User: The target is a YbjN domain-containing protein from Pasteurellaceae, possibly just one domain of it, and the binder is a nanobody.

Target: MSSSYEEVFDEFTDRQLVSILEEADYENVRIVKRGLIAFTRDGMNYLISNGYDDGSIEIFMAFSDIDISFKEMNEWNCEKRFVTVYKNDDGKVCLKMSLESGMTEAYLLKSINRFITVQKIFSLSRLGGLASLLKMFK

Starting nanobody: EVQLVESGGGLVQPGRSLTLSCAASGFDFRLSIMGWYRQAPGKQRELVAAIFDKVILYADSVKGRFTISRDNAKNSIYLQMNSLRPEDTALYYCAALNLSTNRRYWGQGTQVTVSS

Co-folded model of the target and the binder:
Amino acid sequence: MSSSYEEVFDEFTDRQLVSILEEADYENVRIVKRGLIAFTRDGMNYLISNGYDDGSIEIFMAFSDIDISFKEMNEWNCEKRFVTVYKNDDGKVCLKMSLESGMTEAYLLKSINRFITVQKIFSLSRLGGLASLLKMFK
Amino acid sequence: EVQLVESGGGLVQPGRSLTLSCAASGFDFRLSIMGWYRQAPGKQRELVAAIFDKVILYADSVKGRFTISRDNAKNSIYLQMNSLRPEDTALYYCAALNLSTNRRYWGQGTQVTVSS
Repeated sequence: MSSSYEEVFDEFTDRQLVSILEEADYENVRIVKRGLIAFTRDGMNYLISNGYDDGSIEIFMAFSDIDISFKEMNEWNCEKRFVTVYKNDDGKVCLKMSLESGMTEAYLLKSINRFITVQKIFSLSRLGGLASLLKMFK
Repeated sequence: EVQLVESGGGLVQPGRSLTLSCAASGFDFRLSIMGWYRQAPGKQRELVAAIFDKVILYADSVKGRFTISRDNAKNSIYLQMNSLRPEDTALYYCAALNLSTNRRYWGQGTQVTVSS
């Protein structure tokens, strides 16, 4: 179905999520385990958590090494829409976006693109982020 | 239709100043990294300065002499070029990189010539 993307899904299967991502030209799309899908875009690794209990979708990424204080993270969370920054149990800085159930494929794809766009903005404020981003987009 | 229109180039003596302007349209300016590149005859195009929100990057050769700024209300960026040197002679391009689409746009360029 072309631009209509009319169907509202109360939930997606893992295979549906893989198909949606592959059709949108995301790379290295795979089911890591039930309810967890990985993909890449522009050399960055992302995860989608498929919420079988409630139909929700969460989009994640983790930085391998980044210097940010809890105060700076709180300032981001207070100021920026859509994407939350936090430290996980391993002490890594992560970004997350949560989506409630009941969405179209078009809305899901728009949201994934929003997450990636906001992640790029987050990265610009770190050491070398602007230079790195400009190198990726030639 | 995307447009990046540069202005403000010209012939100036060494040590003088110029301000370049770039007016943008046809794309989401606020979601774009904006920048200035330059290309001298026989050389590769090089980044001069880039800006997104409060984050700014300068080439080492222009730090302390050039200042990039942006005005979101006017969809414009500026390059204030002070203490101009003959090696700054180049065709200066406005550029945009849209973070949402990954598309890059270029202006046609404005010539800056620094000569006695």

How does this design sit on the target?

Model: All the structures and binding effects here come from computational prediction, not laboratory measurement. Numbering runs sequentially along each chain, without an antibody scheme.

In the binder's CDR1 loop, Ile33 rests on target Leu130, Leu133 and Leu134. From CDR2, Phe52, Val55 and Leu57 cover a helical surface formed by target Ile121, Leu124, Leu130 and Ala131. In CDR3, Leu97, Asn102 and Arg104 gather around target Phe137, while Leu99 and Ser100 hydrogen-bond to target Lys120 and Asn113, respectively.

User: Binder Leu99 bonds through its backbone and also lies against target Lys120 and Leu133. If Leu99Asp were made, would binding suffer?

Model: Yes, predicted binding suffers badly. No reliable pose emerges, probably because a short, charged side chain is costly to bury where leucine makes nonpolar contacts.

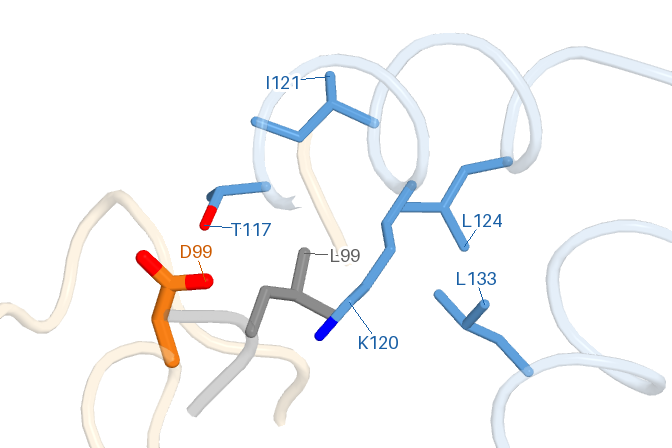
Leu99Asp laid onto the parent's pose near target Lys120 and Leu133, with the old side chain gray, the new one orange and target residues blue. The close-ups each come from a single predicted structure, whose polar contacts are dashed; the text follows the consensus of the predictions, so the two can differ.

User: Binder Ile33 touches target Leu130, Leu133 and Leu134. Rate Ile33Ser as positive, negative or null for affinity.

Model: Strongly negative, according to the prediction. The mutant cannot be placed with confidence. Serine is likely too small and polar to cover those leucines.

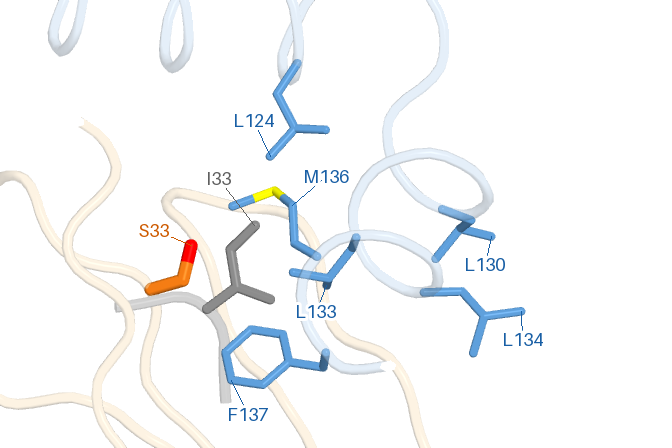
Ile33Ser beside target Leu130, Leu133 and Leu134.

User: Binder Phe52 leans on target Ile121 and Leu124. True or false: with Phe52Ile, the binder no longer binds as well as the parent.

Model: False; it is predicted to bind better, and becomes the parent. Ile52 keeps the contact with target Ile121. Binder Asp53 gains a salt bridge to target Lys80 and contact with Ile121, and binder Leu31 reaches target Thr117, though binder Asn102 lets go of target Asp42 and Phe137. The smaller side chain may let neighboring residues settle closer.

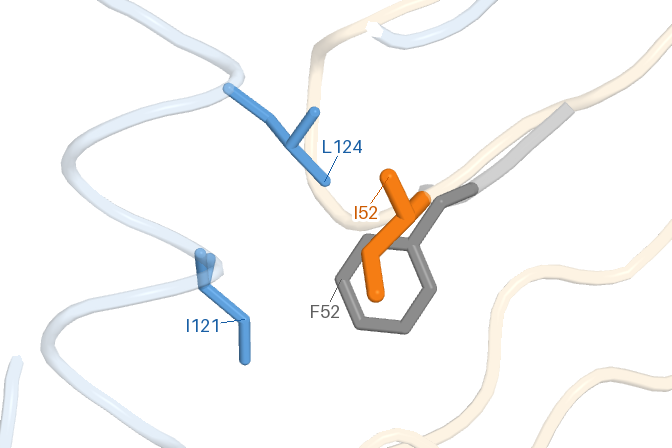
Phe52Ile with target Ile121 and Leu124.

User: In this parent, binder Val55 touches target Ser125. If we swap in Val55His, does the binder hold on any differently?

Model: Yes, its modelled hold is much weaker. Histidine still meets target Ser125, so the contacts don't explain the drop.

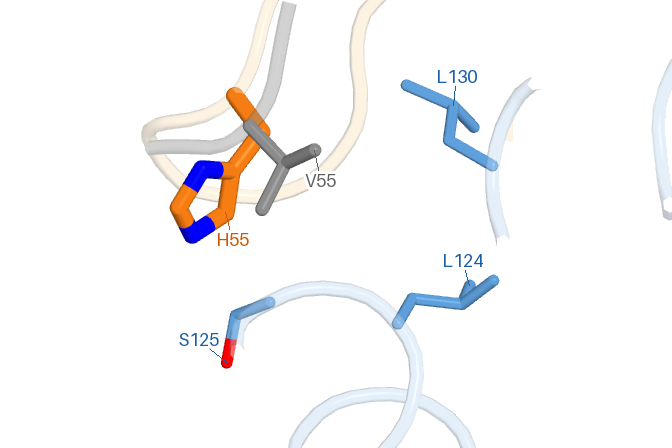
Val55His near target Leu124, Ser125 and Leu130.

User: Binder Ser100 hydrogen-bonds to target Asn113. Would binding suffer with Ser100Asp?

Model: Yes, it is expected to suffer. Aspartate bonds to target Asn113 and Thr117 and forms a salt bridge with Arg114, but the pose shifts. Despite other gains around target Phe137, binder Leu31, Ile33 and Lys54 lose target Thr117, Leu130 and Glu79, respectively. Those losses may outweigh the new bonds.

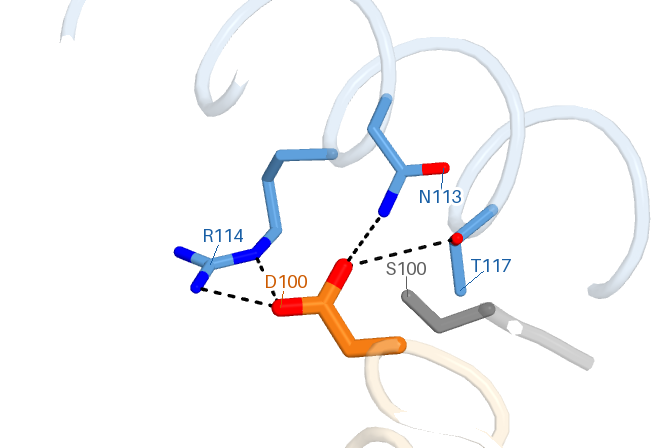
Ser100Asp with target Asn113, Arg114 and Thr117.

User: How would you rate Ser100Arg, which replaces that same partner of target Asn113: positive, negative or null?

Model: Negative, with a large computed loss. The binder adopts another pose, where arginine only grazes target Gly43. Since both charged replacements move the binder, a small, neutral residue may fit best here.

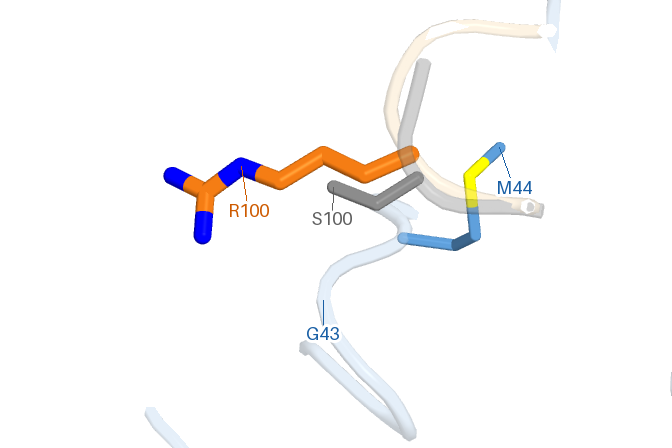
Ser100Arg near target Gly43 and Met44, with the parent laid onto the new pose.

User: Binder Leu97 sits against target Leu133 and Phe137. True or false: Leu97Glu binds less well than the parent.

Model: True, far less well in the prediction. No convincing complex forms, plausibly because these hydrophobic partners cannot compensate a carboxylate for the water it loses.

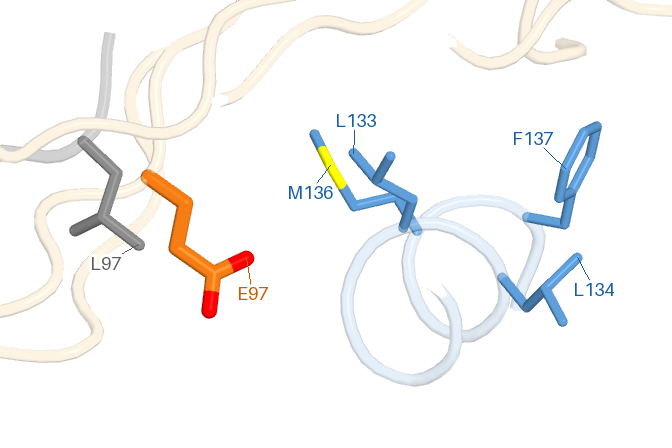
Leu97Glu beside target Leu133 and Phe137.

User: Binder Leu57 contacts target Leu130 and Ala131. Does swapping in Leu57Val change the hold?

Model: Not really; predicted binding is about the same, and the parent keeps leucine. Valine still touches target Leu130, which suggests that the lost Ala131 contact matters little.

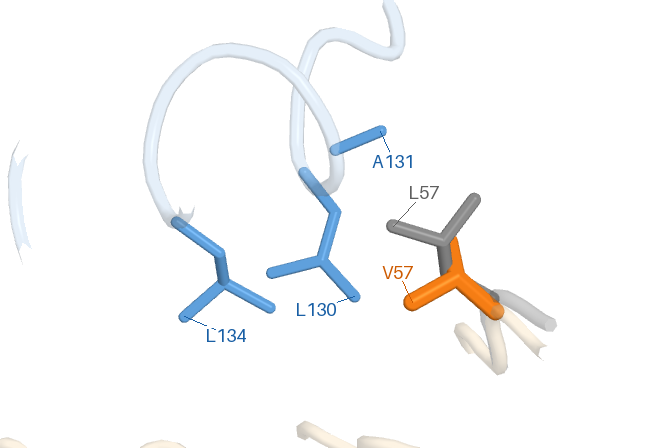
Leu57Val with target Leu130, Ala131 and Leu134.

User: Binder Leu31 rests on target Thr117. If Leu31His were made, would binding suffer?

Model: Yes, modelled binding falls sharply. The nanobody sits differently, with histidine against target Asp42. This fairly polar ring may offer too little nonpolar surface to hold the original site.

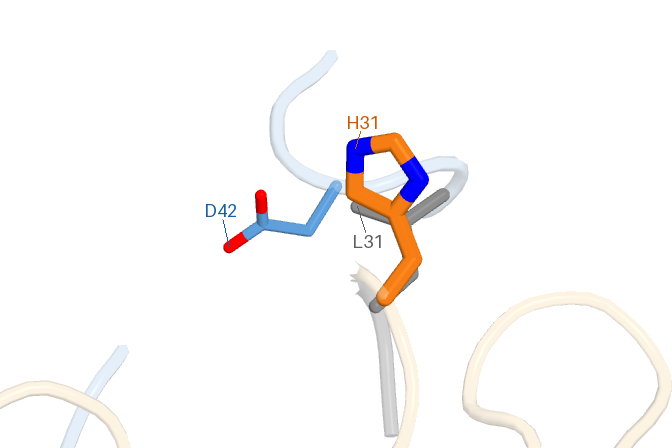
Leu31His near target Asp42, with the parent laid onto the new pose.

User: In the current parent, binder Leu99 retains its backbone hydrogen bond to target Lys120. Rate Leu99Ser as positive, negative or null for affinity.

Model: Negative, by a wide predicted margin, and the binder's placement becomes uncertain. Serine has the same backbone atoms to offer, so the leucine side chain evidently matters too, perhaps by supporting the shape of CDR3.

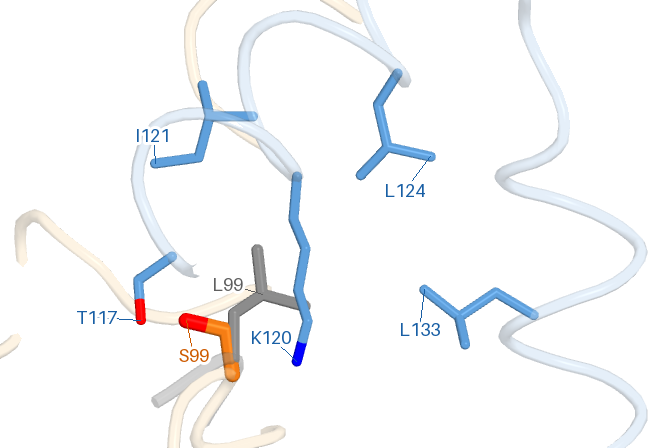
Leu99Ser laid onto the parent's pose near target Lys120, Ile121 and Leu124.

User: Binder Arg104 lies against target Phe137 and hydrogen-bonds to its backbone. True or false: with Arg104Val, the nanobody no longer binds as well as the parent.

Model: True, it is predicted to bind less well. Valine ends up touching target Leu127 in a different pose. Its side chain lacks arginine's reach and hydrogen-bond donors, which probably help position the binder.

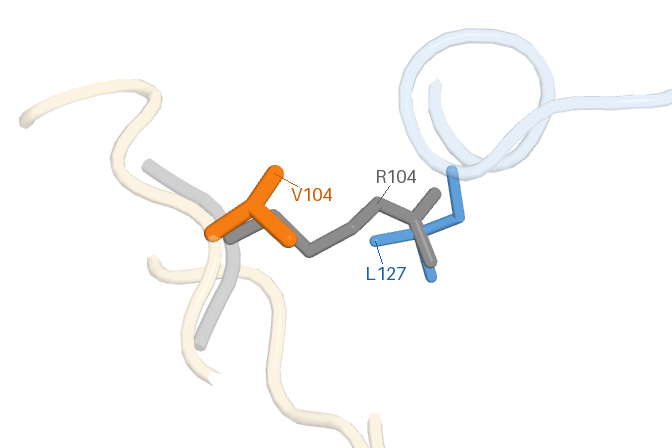
Arg104Val near target Leu127, with the parent laid onto the new pose.

User: Back to binder Leu31, which touches target Thr117. If we swap in Leu31Tyr, does the binder hold on any differently?

Model: Yes, it holds on far better in the prediction, and this mutant becomes the parent. Tyrosine spreads across target Arg114, Thr117, Val118 and Ile121, one face of a helix. The broad ring's extra coverage likely outweighs the loss of a hydrogen bond between binder Ser100 and target Asn113.

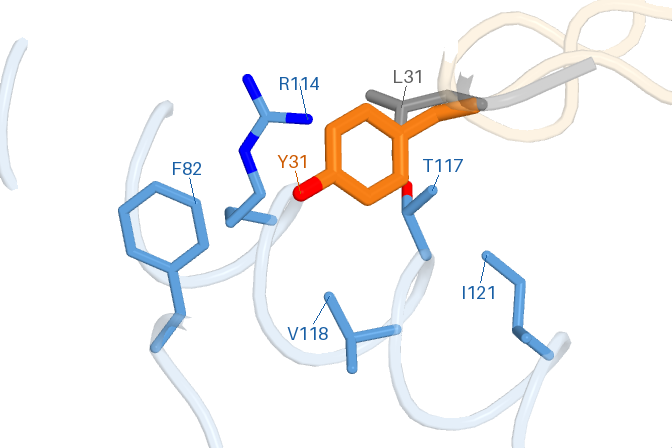
Leu31Tyr with target Arg114, Thr117, Val118 and Ile121.

User: Binder Asp53 forms a salt bridge with target Lys80 and touches Ile121, while sitting near the like-charged target Glu79. If Asp53Gly were made, would binding suffer?

Model: Yes, computed binding weakens. Glycine makes no lasting contact with the target. The salt bridge and packing seem to be worth more than any relief from repulsion, and glycine may also loosen the loop.

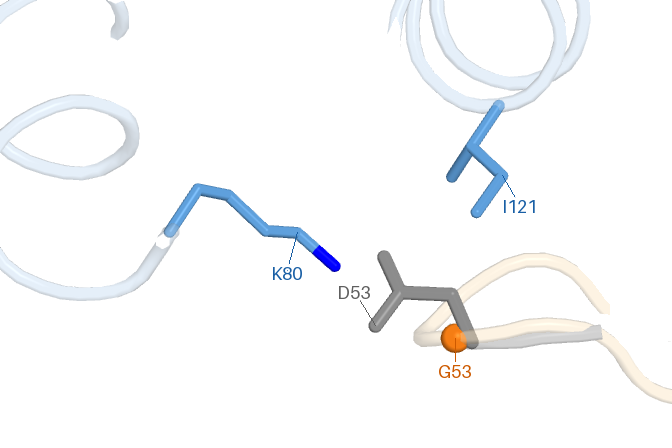
Asp53Gly near target Lys80 and Ile121.

User: Binder Ile52 now contacts target Ile121 and Leu130. With binder Tyr31 in place, is the reversal Ile52Phe positive, negative or null?

Model: Negative, with a steep drop in predicted affinity. Phenylalanine meets target Ile121 and Leu124 again, and the pose shifts. Binder Ile33 trades target Leu130 for Leu124, Leu133 and Met136, while binder Asp28 and Tyr31 both lose target Arg114. The bulkier ring probably keeps CDR1 from seating as it does in the parent.

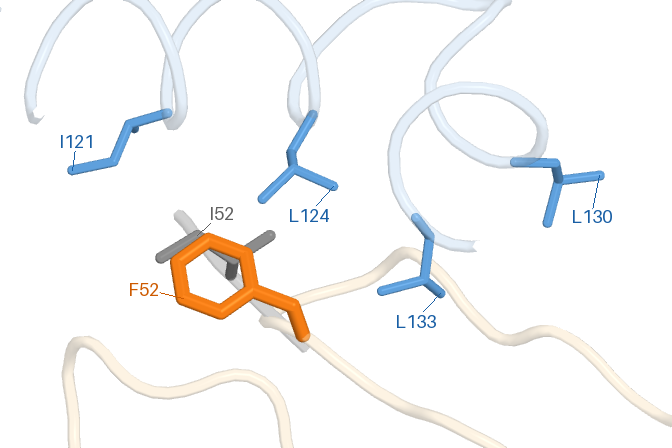
Ile52Phe among target Ile121, Leu124, Leu130 and Leu133.

User: In this parent, binder Arg104 still lies against target Phe137, but bonds to the backbone of target Met136. True or false: Arg104Ile binds less well than the parent.

Model: True, and the modelled loss is large. The nanobody docks another way, with isoleucine against target Arg126 and Leu127. Like valine, it has no side-chain donor for the target's backbone, which may be why the original pose is lost.

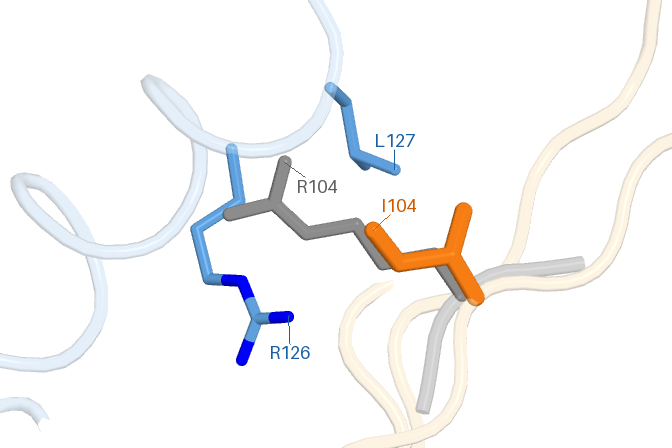
Arg104Ile near target Arg126 and Leu127, with the parent laid onto the new pose.

User: Binder Ala96, in CDR3, only brushes target Phe137. Does swapping in Ala96Lys change the hold?

Model: Yes, the expected hold is much weaker, with no dependable pose. There may be no room for a long, charged side chain at the base of the loop, even though alanine makes so little contact with the target.

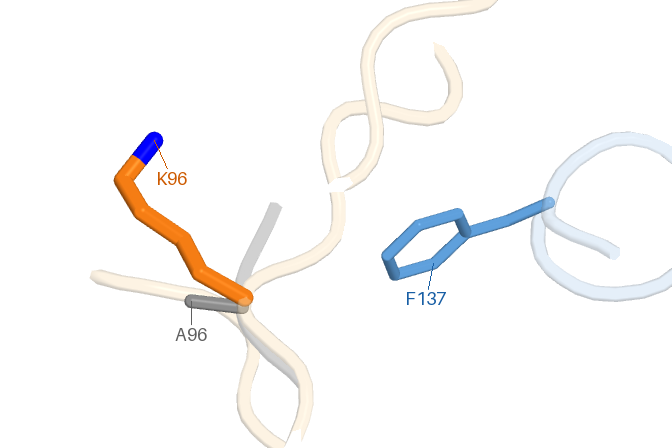
Ala96Lys laid onto the parent's pose beside target Phe137.

User: Binder Leu99 now both rests on target Lys120 and bonds to it through the backbone. Would binding suffer with Leu99Thr?

Model: Yes, severely in the prediction, which again finds no clear way to seat the binder. Aspartate, serine and threonine are all smaller and more polar than leucine, so this position appears to need nonpolar bulk.

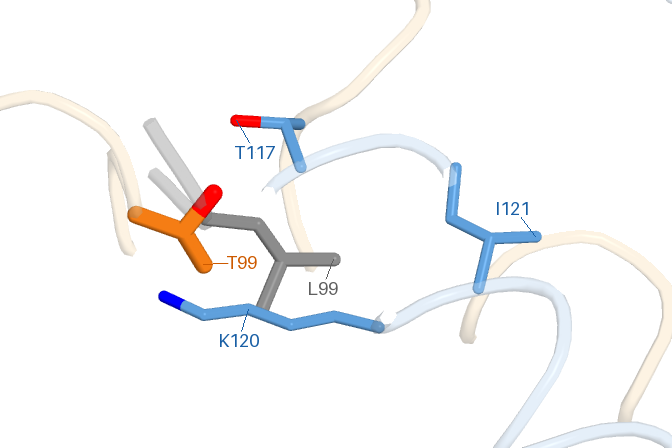
Leu99Thr laid onto the parent's pose near target Thr117, Lys120 and Ile121.

User: Arg104Tyr puts a ring where the binder's arginine meets target Met136 and Phe137. Rate it as positive, negative or null for affinity.

Model: Strongly negative, as computed. Tyrosine hydrogen-bonds to the backbone of target Ser123 and touches Arg126 and Leu127, but in another pose. All three substitutions here relocate the binder, suggesting that arginine's flexible length and charged tip together anchor it near target Phe137.

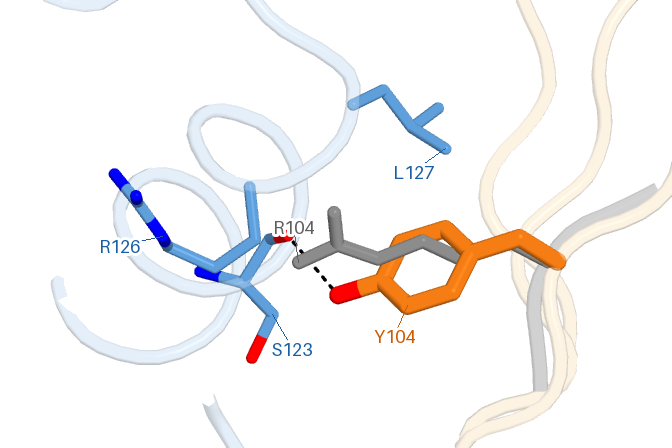
Arg104Tyr near target Ser123, Arg126 and Leu127, with the parent laid onto the new pose.

User: Which design is best overall?

Model: Phe52Ile+Leu31Tyr. It is predicted to bind far better than the starting nanobody, and its interface is modelled with confidence.

Final nanobody: EVQLVESGGGLVQPGRSLTLSCAASGFDFRYSIMGWYRQAPGKQRELVAAIIDKVILYADSVKGRFTISRDNAKNSIYLQMNSLRPEDTALYYCAALNLSTNRRYWGQGTQVTVSS

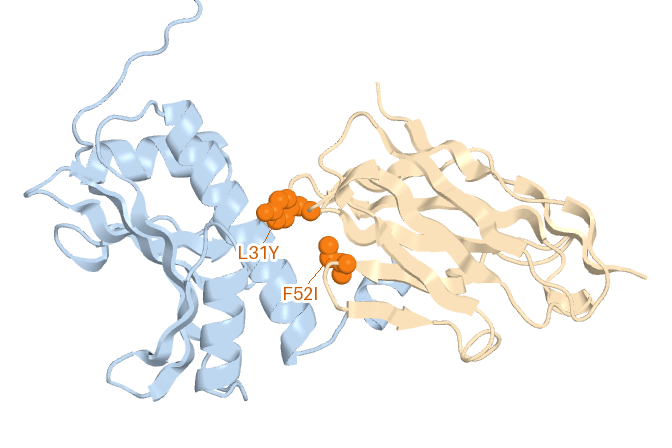
The whole final complex, with the target pale blue, the binder pale orange and the Phe52Ile+Leu31Tyr side chains as orange spheres.

User: What does this target want from a binder?

Model: The predictions favor a close-fitting hydrophobic center. Binder Tyr31 covers the target helix from Arg114 to Ile121, and isoleucine suits binder position 52 better than phenylalanine. Binder Ile33 and Leu97 cover target Leu130, Leu133, Leu134 and Phe137, joined by framework residues Tyr37, Leu47 and Trp106. Leucine is preferred at binder position 99, valine at 55 and alanine at 96, while 57 accepts leucine or valine.

Around that center, they favor well-placed polar groups: binder Arg104 bonding to the target's backbone, a small, neutral Ser100, and Asp53 paired with target Lys80. Binder Asp28 and Lys54 add salt bridges to target Arg114 and Glu79, though no mutant tests them directly.

They argue against small polar or charged residues in the center, histidine at binder positions 31 or 55, charge at 96 or 100, and giving up the side chains of Asp53 or Arg104. Even a new salt bridge can come with weaker predicted binding when the rest of the interface moves.